User: A histidine on a strand of my target lies against both a tryptophan and a phenylalanine of a nanobody. The target is a YokE-like PH domain-containing protein from Bacillaceae. What surrounds that histidine?

Target: MLYRHSYYCVTRSIHNGQQLYQEEECYLILSEDKITTDRNVFDLKHVFDMSYKDTVGLYGFLYLHTNKGVFSYNVKHAPDELIQIFHSLK

Starting nanobody: QVQLVESGGGLVQAGGSLRLSCAASGSTSGIHWMGWYRQAPGKQRELVAAITNSGRLAYGDFVKGRFTISRGNAKNTVYLQMNSLSVEDTAVYYCAAFDLASGPEEAQYWGQGTQVTVSS

Expert: That is target His65, on a surface of strands that also presents Phe48, Tyr63, Val70 and the charged Asp49 and Lys53. The nanobody meets it with its CDR loops and part of its framework. Numbering runs sequentially along each chain, not by an antibody scheme. All structures and binding effects here are computed, not measured.

User: Tell me plainly whether the nanobody mutation Gln108→Leu helps or harms binding.

Expert: It is predicted to help, and this variant becomes the working design. In CDR3, Gln108 only grazes target Val70, whereas leucine packs against it. A nonpolar side chain probably suits that valine better than an amide does.

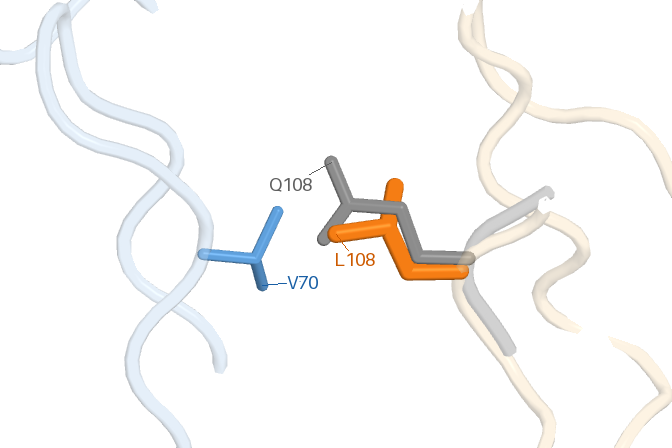
Gln108→Leu is shown with the old side chain gray, the new one orange and target Val70 blue. Throughout, dashed lines are the polar contacts of just the one model drawn; the discussion ignores those that don't recur across predictions.

User: Is Ala58→Gly + Ser102→Leu a gain-of-affinity step from there?

Expert: Yes, predicted affinity improves, and both mutations carry forward. In CDR2, Gly58 gives up most of alanine's contact with target Phe48, while binder Thr52 and Arg56 settle against target Asp49 and His87, respectively. In CDR3, position 102 trades a backbone hydrogen bond to target Lys53 for a faint contact with Tyr63. Removing the methyl may let CDR2 sit closer, but neither mutation is isolated.

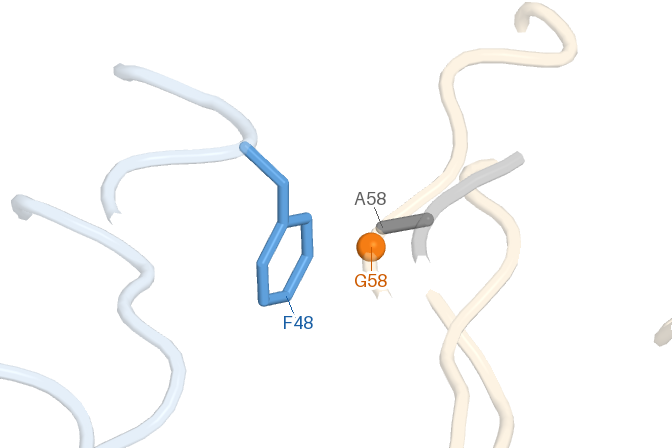
Ala58→Gly is shown beside target Phe48.

User: How would you characterise the impact of Phe98→Leu on the bound state?

Expert: The modelled bound state is greatly destabilised, so Phe98 stays. Its ring, in CDR3, spans target Tyr63, His65 and Val70, while leucine reaches only the valine. Binder His32 also loses its packing on target Ser51, and binder Pro104 on target Tyr63. The broad ring seems to support its neighbours' fit too.

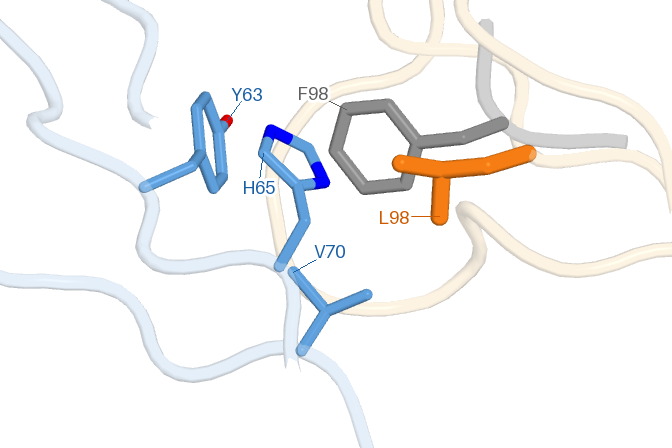
Phe98→Leu is shown with target Tyr63, His65 and Val70.

User: After Leu57→Ile + Gly58→Lys, how well does this binder bind?

Expert: Far less well, by prediction, and the pair is dropped. In CDR2, Ile57 has no lasting contact, while Lys58 lies against target Phe48 and hydrogen-bonds to the target's Lys45 backbone. However, binder His32, Thr52 and Arg56 lose packing. The long lysine may hold the loop away, though the isoleucine could contribute.

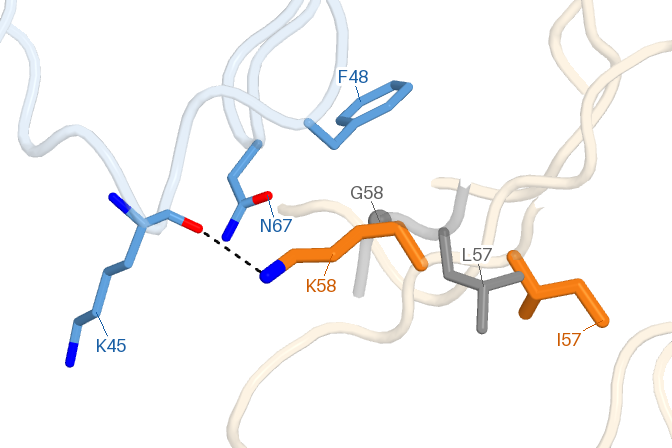
Leu57→Ile + Gly58→Lys is shown with target Lys45, Phe48 and Asn67.

User: Does His32→Ile + Tyr59→Ile strengthen or weaken the complex?

Expert: It strengthens the predicted complex, and both join the working design. In CDR1, His32 hydrogen-bonds to target Asp49 and rests on Ser51 and His65, all of which isoleucine merely brushes. Position 59, in CDR2, skims target Asn67 either way. Binder Leu100 gains packing on target Ser51 and Tyr52 while losing a backbone hydrogen bond to Lys53. The benefit may therefore be indirect, and cannot be assigned to either mutation.

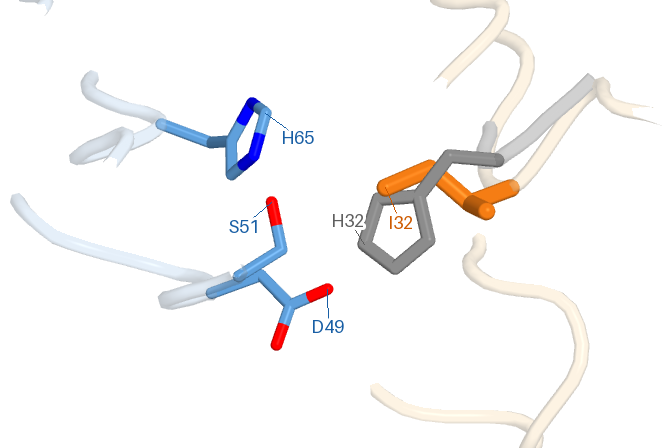
His32→Ile is shown with target Asp49, Ser51 and His65.

User: Does Pro104→Ile + Leu108→His help or harm binding?

Expert: It harms predicted binding severely and is not kept. In the working design's CDR3, Pro104 lies against target Phe61 and Tyr63, and Leu108 against target Val70. The variant cannot be placed reliably, so its contacts are unknown. Losing proline's rigidity, putting a polar ring beside the valine, or both could be responsible.

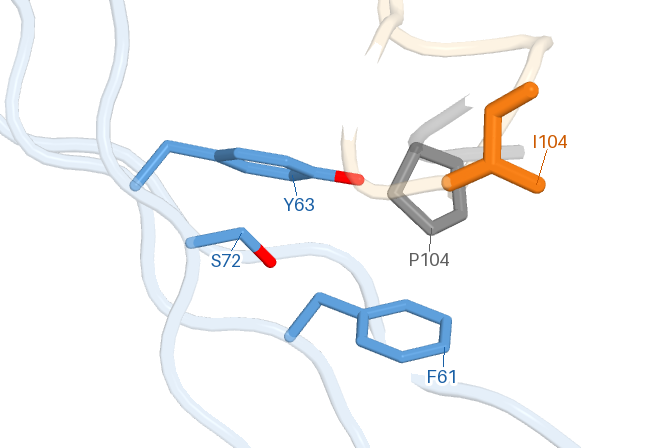
Pro104→Ile is shown with target Phe61, Tyr63 and Ser72, the variant laid onto the earlier design's pose.

User: Does Trp33→Tyr + Phe98→Val bring a gain in affinity?

Expert: No, computed affinity falls sharply, and the working design stands. Trp33, in CDR1, packs against target Phe48 and His65 and hydrogen-bonds to the latter, which binder Phe98 also covers. Both replacements are smaller and may leave this area underfilled, but there is no trustworthy pose to confirm that.

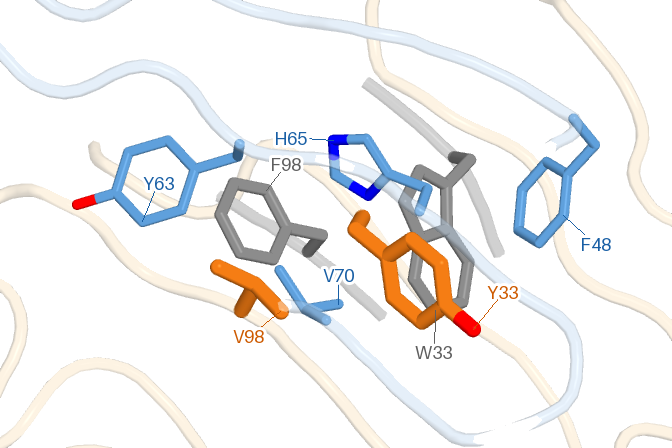
Trp33→Tyr + Phe98→Val is shown with target Phe48, Tyr63, His65 and Val70.

User: What does Arg56→Glu + Leu57→Tyr do to the bound state?

Expert: It destabilises the modelled bound state, so neither CDR2 mutation stays. Arg56 leans on target His87, whereas glutamate finds no steady partner. Tyr57 makes only glancing contact with target Phe48, as leucine does. Lost packing or a negative charge near target Asp49 could explain the result, though the tyrosine's share is unknown.

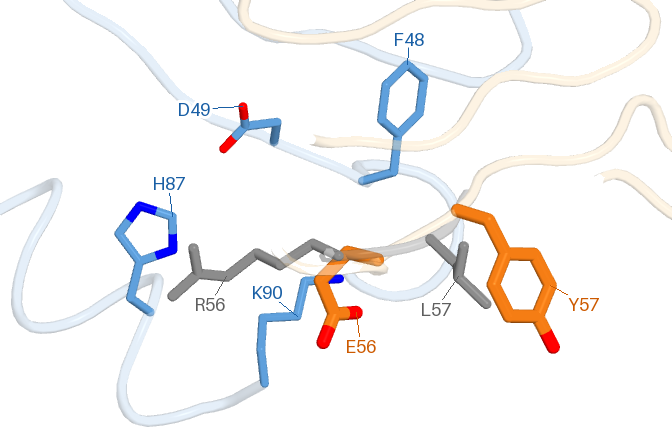
Arg56→Glu + Leu57→Tyr is shown with target Phe48, Asp49, His87 and Lys90.

User: After Trp33→Tyr alone, how well does the nanobody bind?

Expert: It is expected to bind much less well, so Trp33 remains. Tyrosine keeps the packing on target Phe48 and His65, and the hydrogen bond too. Yet binder Tyr37 comes away from target Gly69, and binder Leu100 from target Ser51 and Tyr52. New contacts from binder Thr52 and Leu102 do not compensate. Tryptophan's larger ring system may set how the whole nanobody sits.

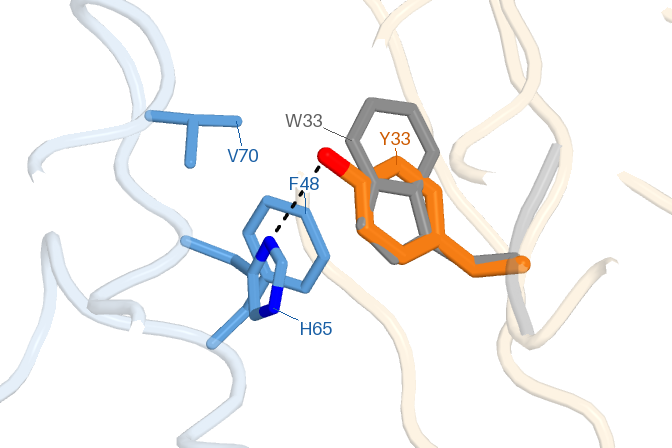
Trp33→Tyr is shown with target Phe48, His65 and Val70.

User: Does Ile32→Leu + Ala50→Tyr strengthen or weaken the complex?

Expert: It greatly weakens the predicted complex and is set aside. Leu32 loses isoleucine's light contacts, while Tyr50, in CDR2, meets target Phe48 as alanine does. Binder Arg56 swaps target His87 for a salt bridge with Asp49, binder Thr52 loses its packing, and framework Asp61 loses its hydrogen bond to target His46. The bulky tyrosine may act as a wedge, but it is not tested alone.

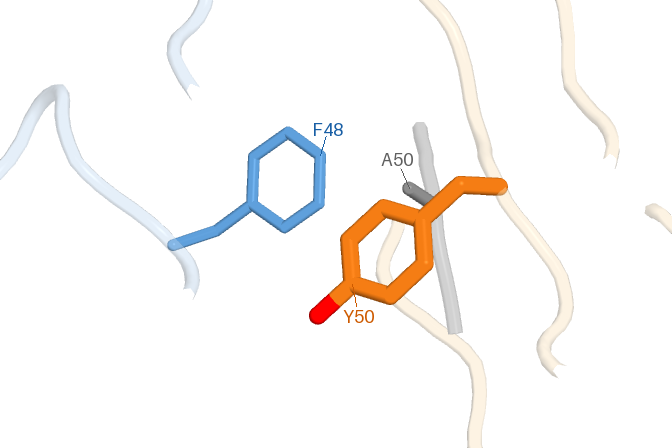
Ala50→Tyr is shown beside target Phe48.

User: Tell me plainly whether Thr52→Glu helps or harms.

Expert: Neither, really, in the predictions, so Thr52 stays. Both side chains pack from CDR2 against target Asp49. Glutamate brings like charges together, and binder Trp33, Arg56 and Asp61 lose some packing, while binder Tyr37 gains contact with target Lys68. The contacts do not explain why this is tolerated.

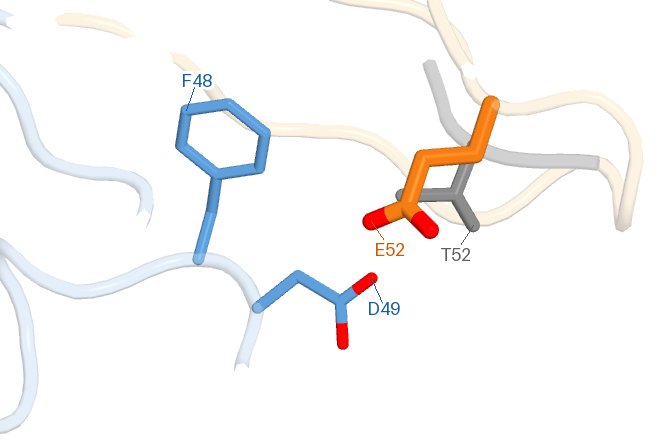
Thr52→Glu is shown with target Phe48 and Asp49.

User: Is Ala101→Asp + Leu102→Ala a gain-of-affinity step?

Expert: No, predicted affinity is about the same, and the working design is retained. In CDR3, Asp101 forms a salt bridge with target Lys53 in place of alanine's backbone hydrogen bond. Position 102 remains marginal, and binder Leu100 loses its packing on target Ser51. The salt bridge may barely repay the cost of shedding water, or the two mutations may offset each other.

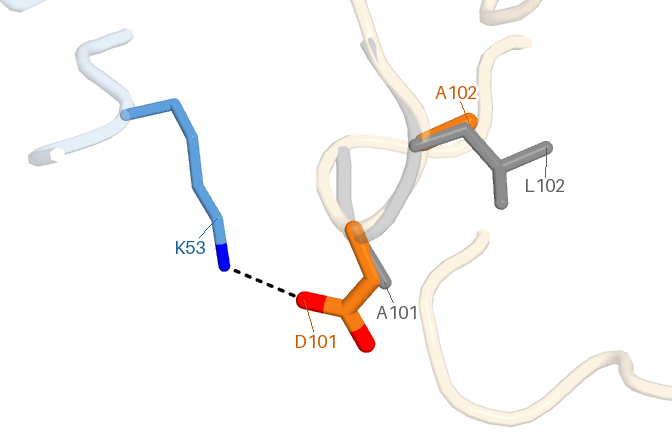
Ala101→Asp + Leu102→Ala is shown beside target Lys53.

User: How would you characterise the impact of Trp33→Gln on the bound state?

Expert: The computed bound state is strongly destabilised, and tryptophan stays. Glutamine still touches target Phe48 and hydrogen-bonds to His65, but no longer packs on that histidine. Although binder Ile32 and Thr52 gain contacts, framework Tyr37 loses target Thr66 and Gly69, and framework Leu47 loses target Phe48. A hydrogen bond apparently cannot substitute for the broad ring.

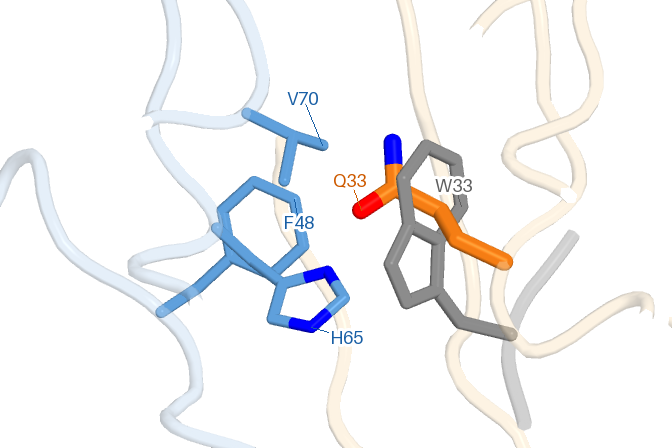
Trp33→Gln is shown with target Phe48, His65 and Val70.

User: After Ile59→Val + Leu100→Pro, how well does it bind?

Expert: Probably less well, according to the prediction, so neither is adopted. Binder position 59 still just skims target Asn67. In CDR3, Leu100 covers target Ser51, Tyr52 and Tyr63, whereas proline rests on Lys53 instead, and binder Ala101 loses its backbone hydrogen bond to that lysine. Proline's short reach and constrained backbone are plausible causes, though valine may contribute.

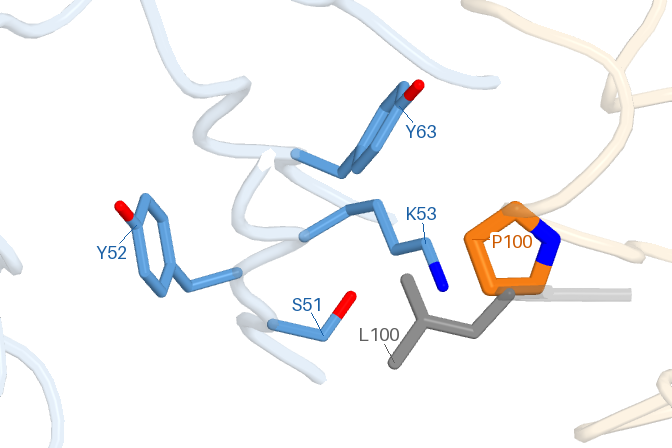
Leu100→Pro is shown with target Ser51, Tyr52, Lys53 and Tyr63.

User: Does Trp33→Gln + Thr52→Ser strengthen or weaken the complex?

Expert: It weakens the modelled complex greatly and is discarded. The nanobody shifts, with Gln33 packing on target Phe48 and Val70 while keeping the hydrogen bond to His65. Binder Ser52 adds a hydrogen bond to target Asp49 and packing on His65, and binder Ile32 gains contacts too. The framework losses seen with glutamine alone recur, so serine does not appear to rescue it.

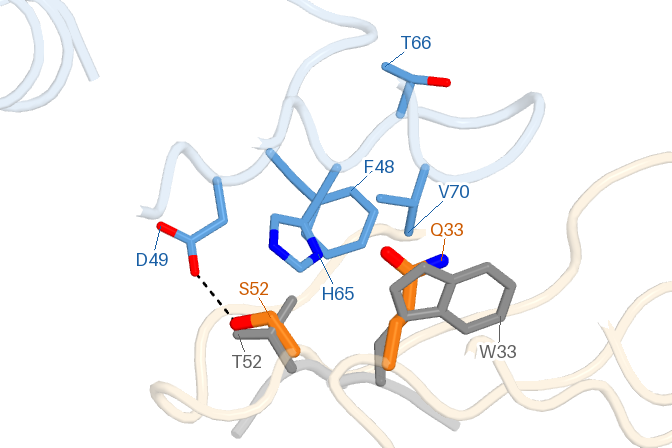
Trp33→Gln + Thr52→Ser is shown with target Phe48, Asp49, His65, Thr66 and Val70, the old binder laid onto the new pose.

User: Plainly, does Ile32→Val + Leu102→Ile help or harm?

Expert: It harms predicted binding, and the working design is unchanged. Val32 loses isoleucine's faint contacts with target Asp49, Ser51 and His65. Binder Ile102 still brushes target Tyr63 but no longer Lys53. Such small differences do not clearly account for the decline.

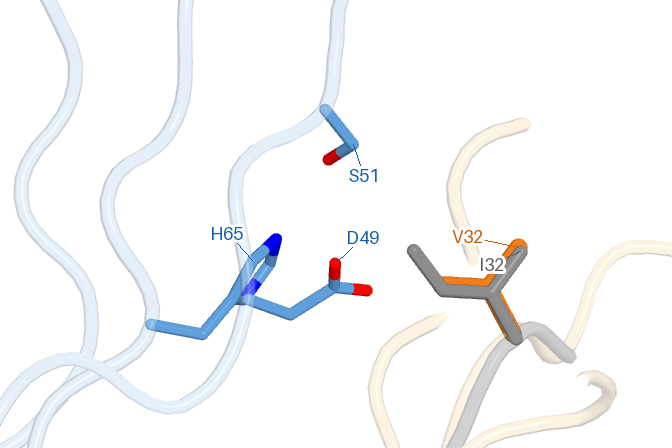
Ile32→Val is shown with target Asp49, Ser51 and His65.

User: Is Phe98→Tyr a gain-of-affinity mutation?

Expert: No, it greatly reduces predicted affinity, so phenylalanine is kept. The variant has no dependable pose to inspect. Tyrosine adds only a hydroxyl, which suggests that the space against target Tyr63, His65 and Val70 lacks either room or a hydrogen-bonding partner for it.

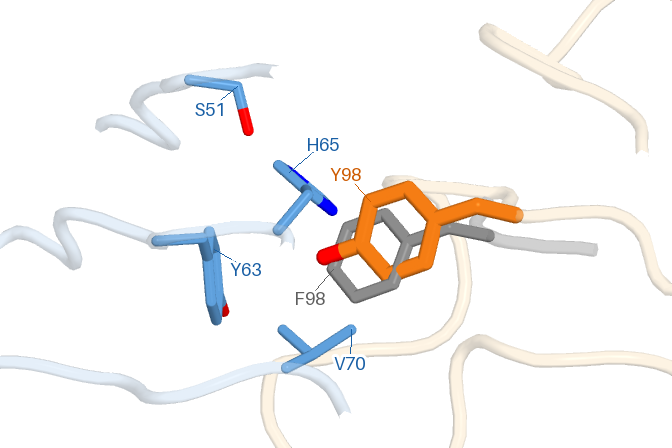
Phe98→Tyr is shown with target Ser51, Tyr63, His65 and Val70.

User: How does Ile32→Tyr affect the bound state?

Expert: The predicted bound state is destabilised, and Ile32 stays. Tyrosine packs on target Asp49, Ser51 and His65, which isoleucine only grazes, and hydrogen-bonds to Asp49. Binder Arg56 also gains a salt bridge to that aspartate. But binder Leu100 loses target Ser51 and Tyr52, and binder Asp61 its packing on target His46. Like the starting histidine, a ring here may compete with Leu100 for Ser51.

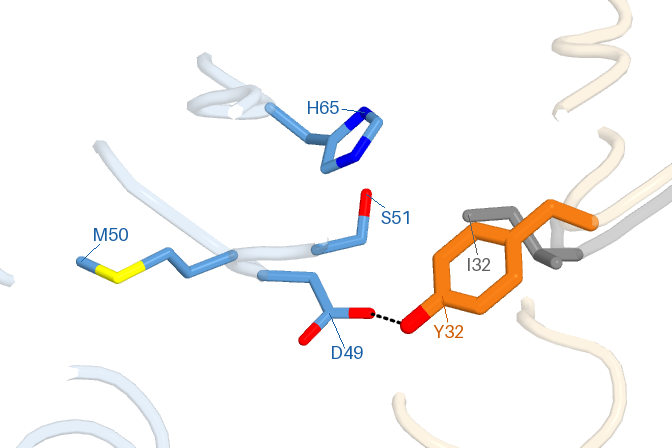
Ile32→Tyr is shown with target Asp49, Met50, Ser51 and His65.

User: Which variant ranks highest overall?

Expert: The working design, carrying His32→Ile + Ala58→Gly + Tyr59→Ile + Ser102→Leu + Gln108→Leu. It is predicted to bind far better than the start, and its interface is modelled with confidence.

Final nanobody: QVQLVESGGGLVQAGGSLRLSCAASGSTSGIIWMGWYRQAPGKQRELVAAITNSGRLGIGDFVKGRFTISRGNAKNTVYLQMNSLSVEDTAVYYCAAFDLALGPEEALYWGQGTQVTVSS

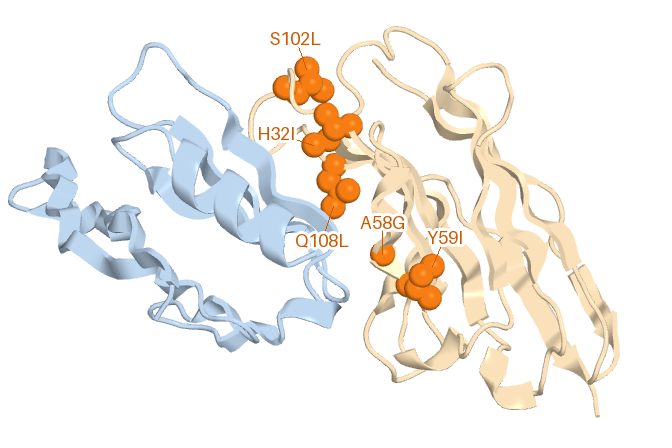
The whole final complex is shown with the target pale blue, the binder pale orange and side chains that differ from the start as orange spheres.

User: What does this target want from a binder?

Expert: The predictions favour a closely fitted aromatic core, with binder Trp33 on target Phe48 and His65, and binder Phe98 on target Tyr63, His65 and Val70. Every replacement tried at either position fares much worse, even tyrosine.

Around that core they favour nonpolar CDR3 side chains: Leu100 on target Ser51, Tyr52 and Tyr63, Pro104 on target Phe61 and Tyr63, and Leu108 on target Val70. Of these, only Leu108 has its benefit isolated. Binder Tyr37, Leu47, Asp61 and Ala101 supply side-chain or backbone hydrogen bonds, and binder Arg56 rests on target His87.

They also lean towards isoleucine at binder position 32 and small residues at 50 and 58, although that evidence comes mostly from paired mutations. Acidic residues at 52 or 101 bring no predicted gain in the variants tried. Above all, the predictions disfavour winning a local hydrogen bond or salt bridge at the expense of the surrounding packing.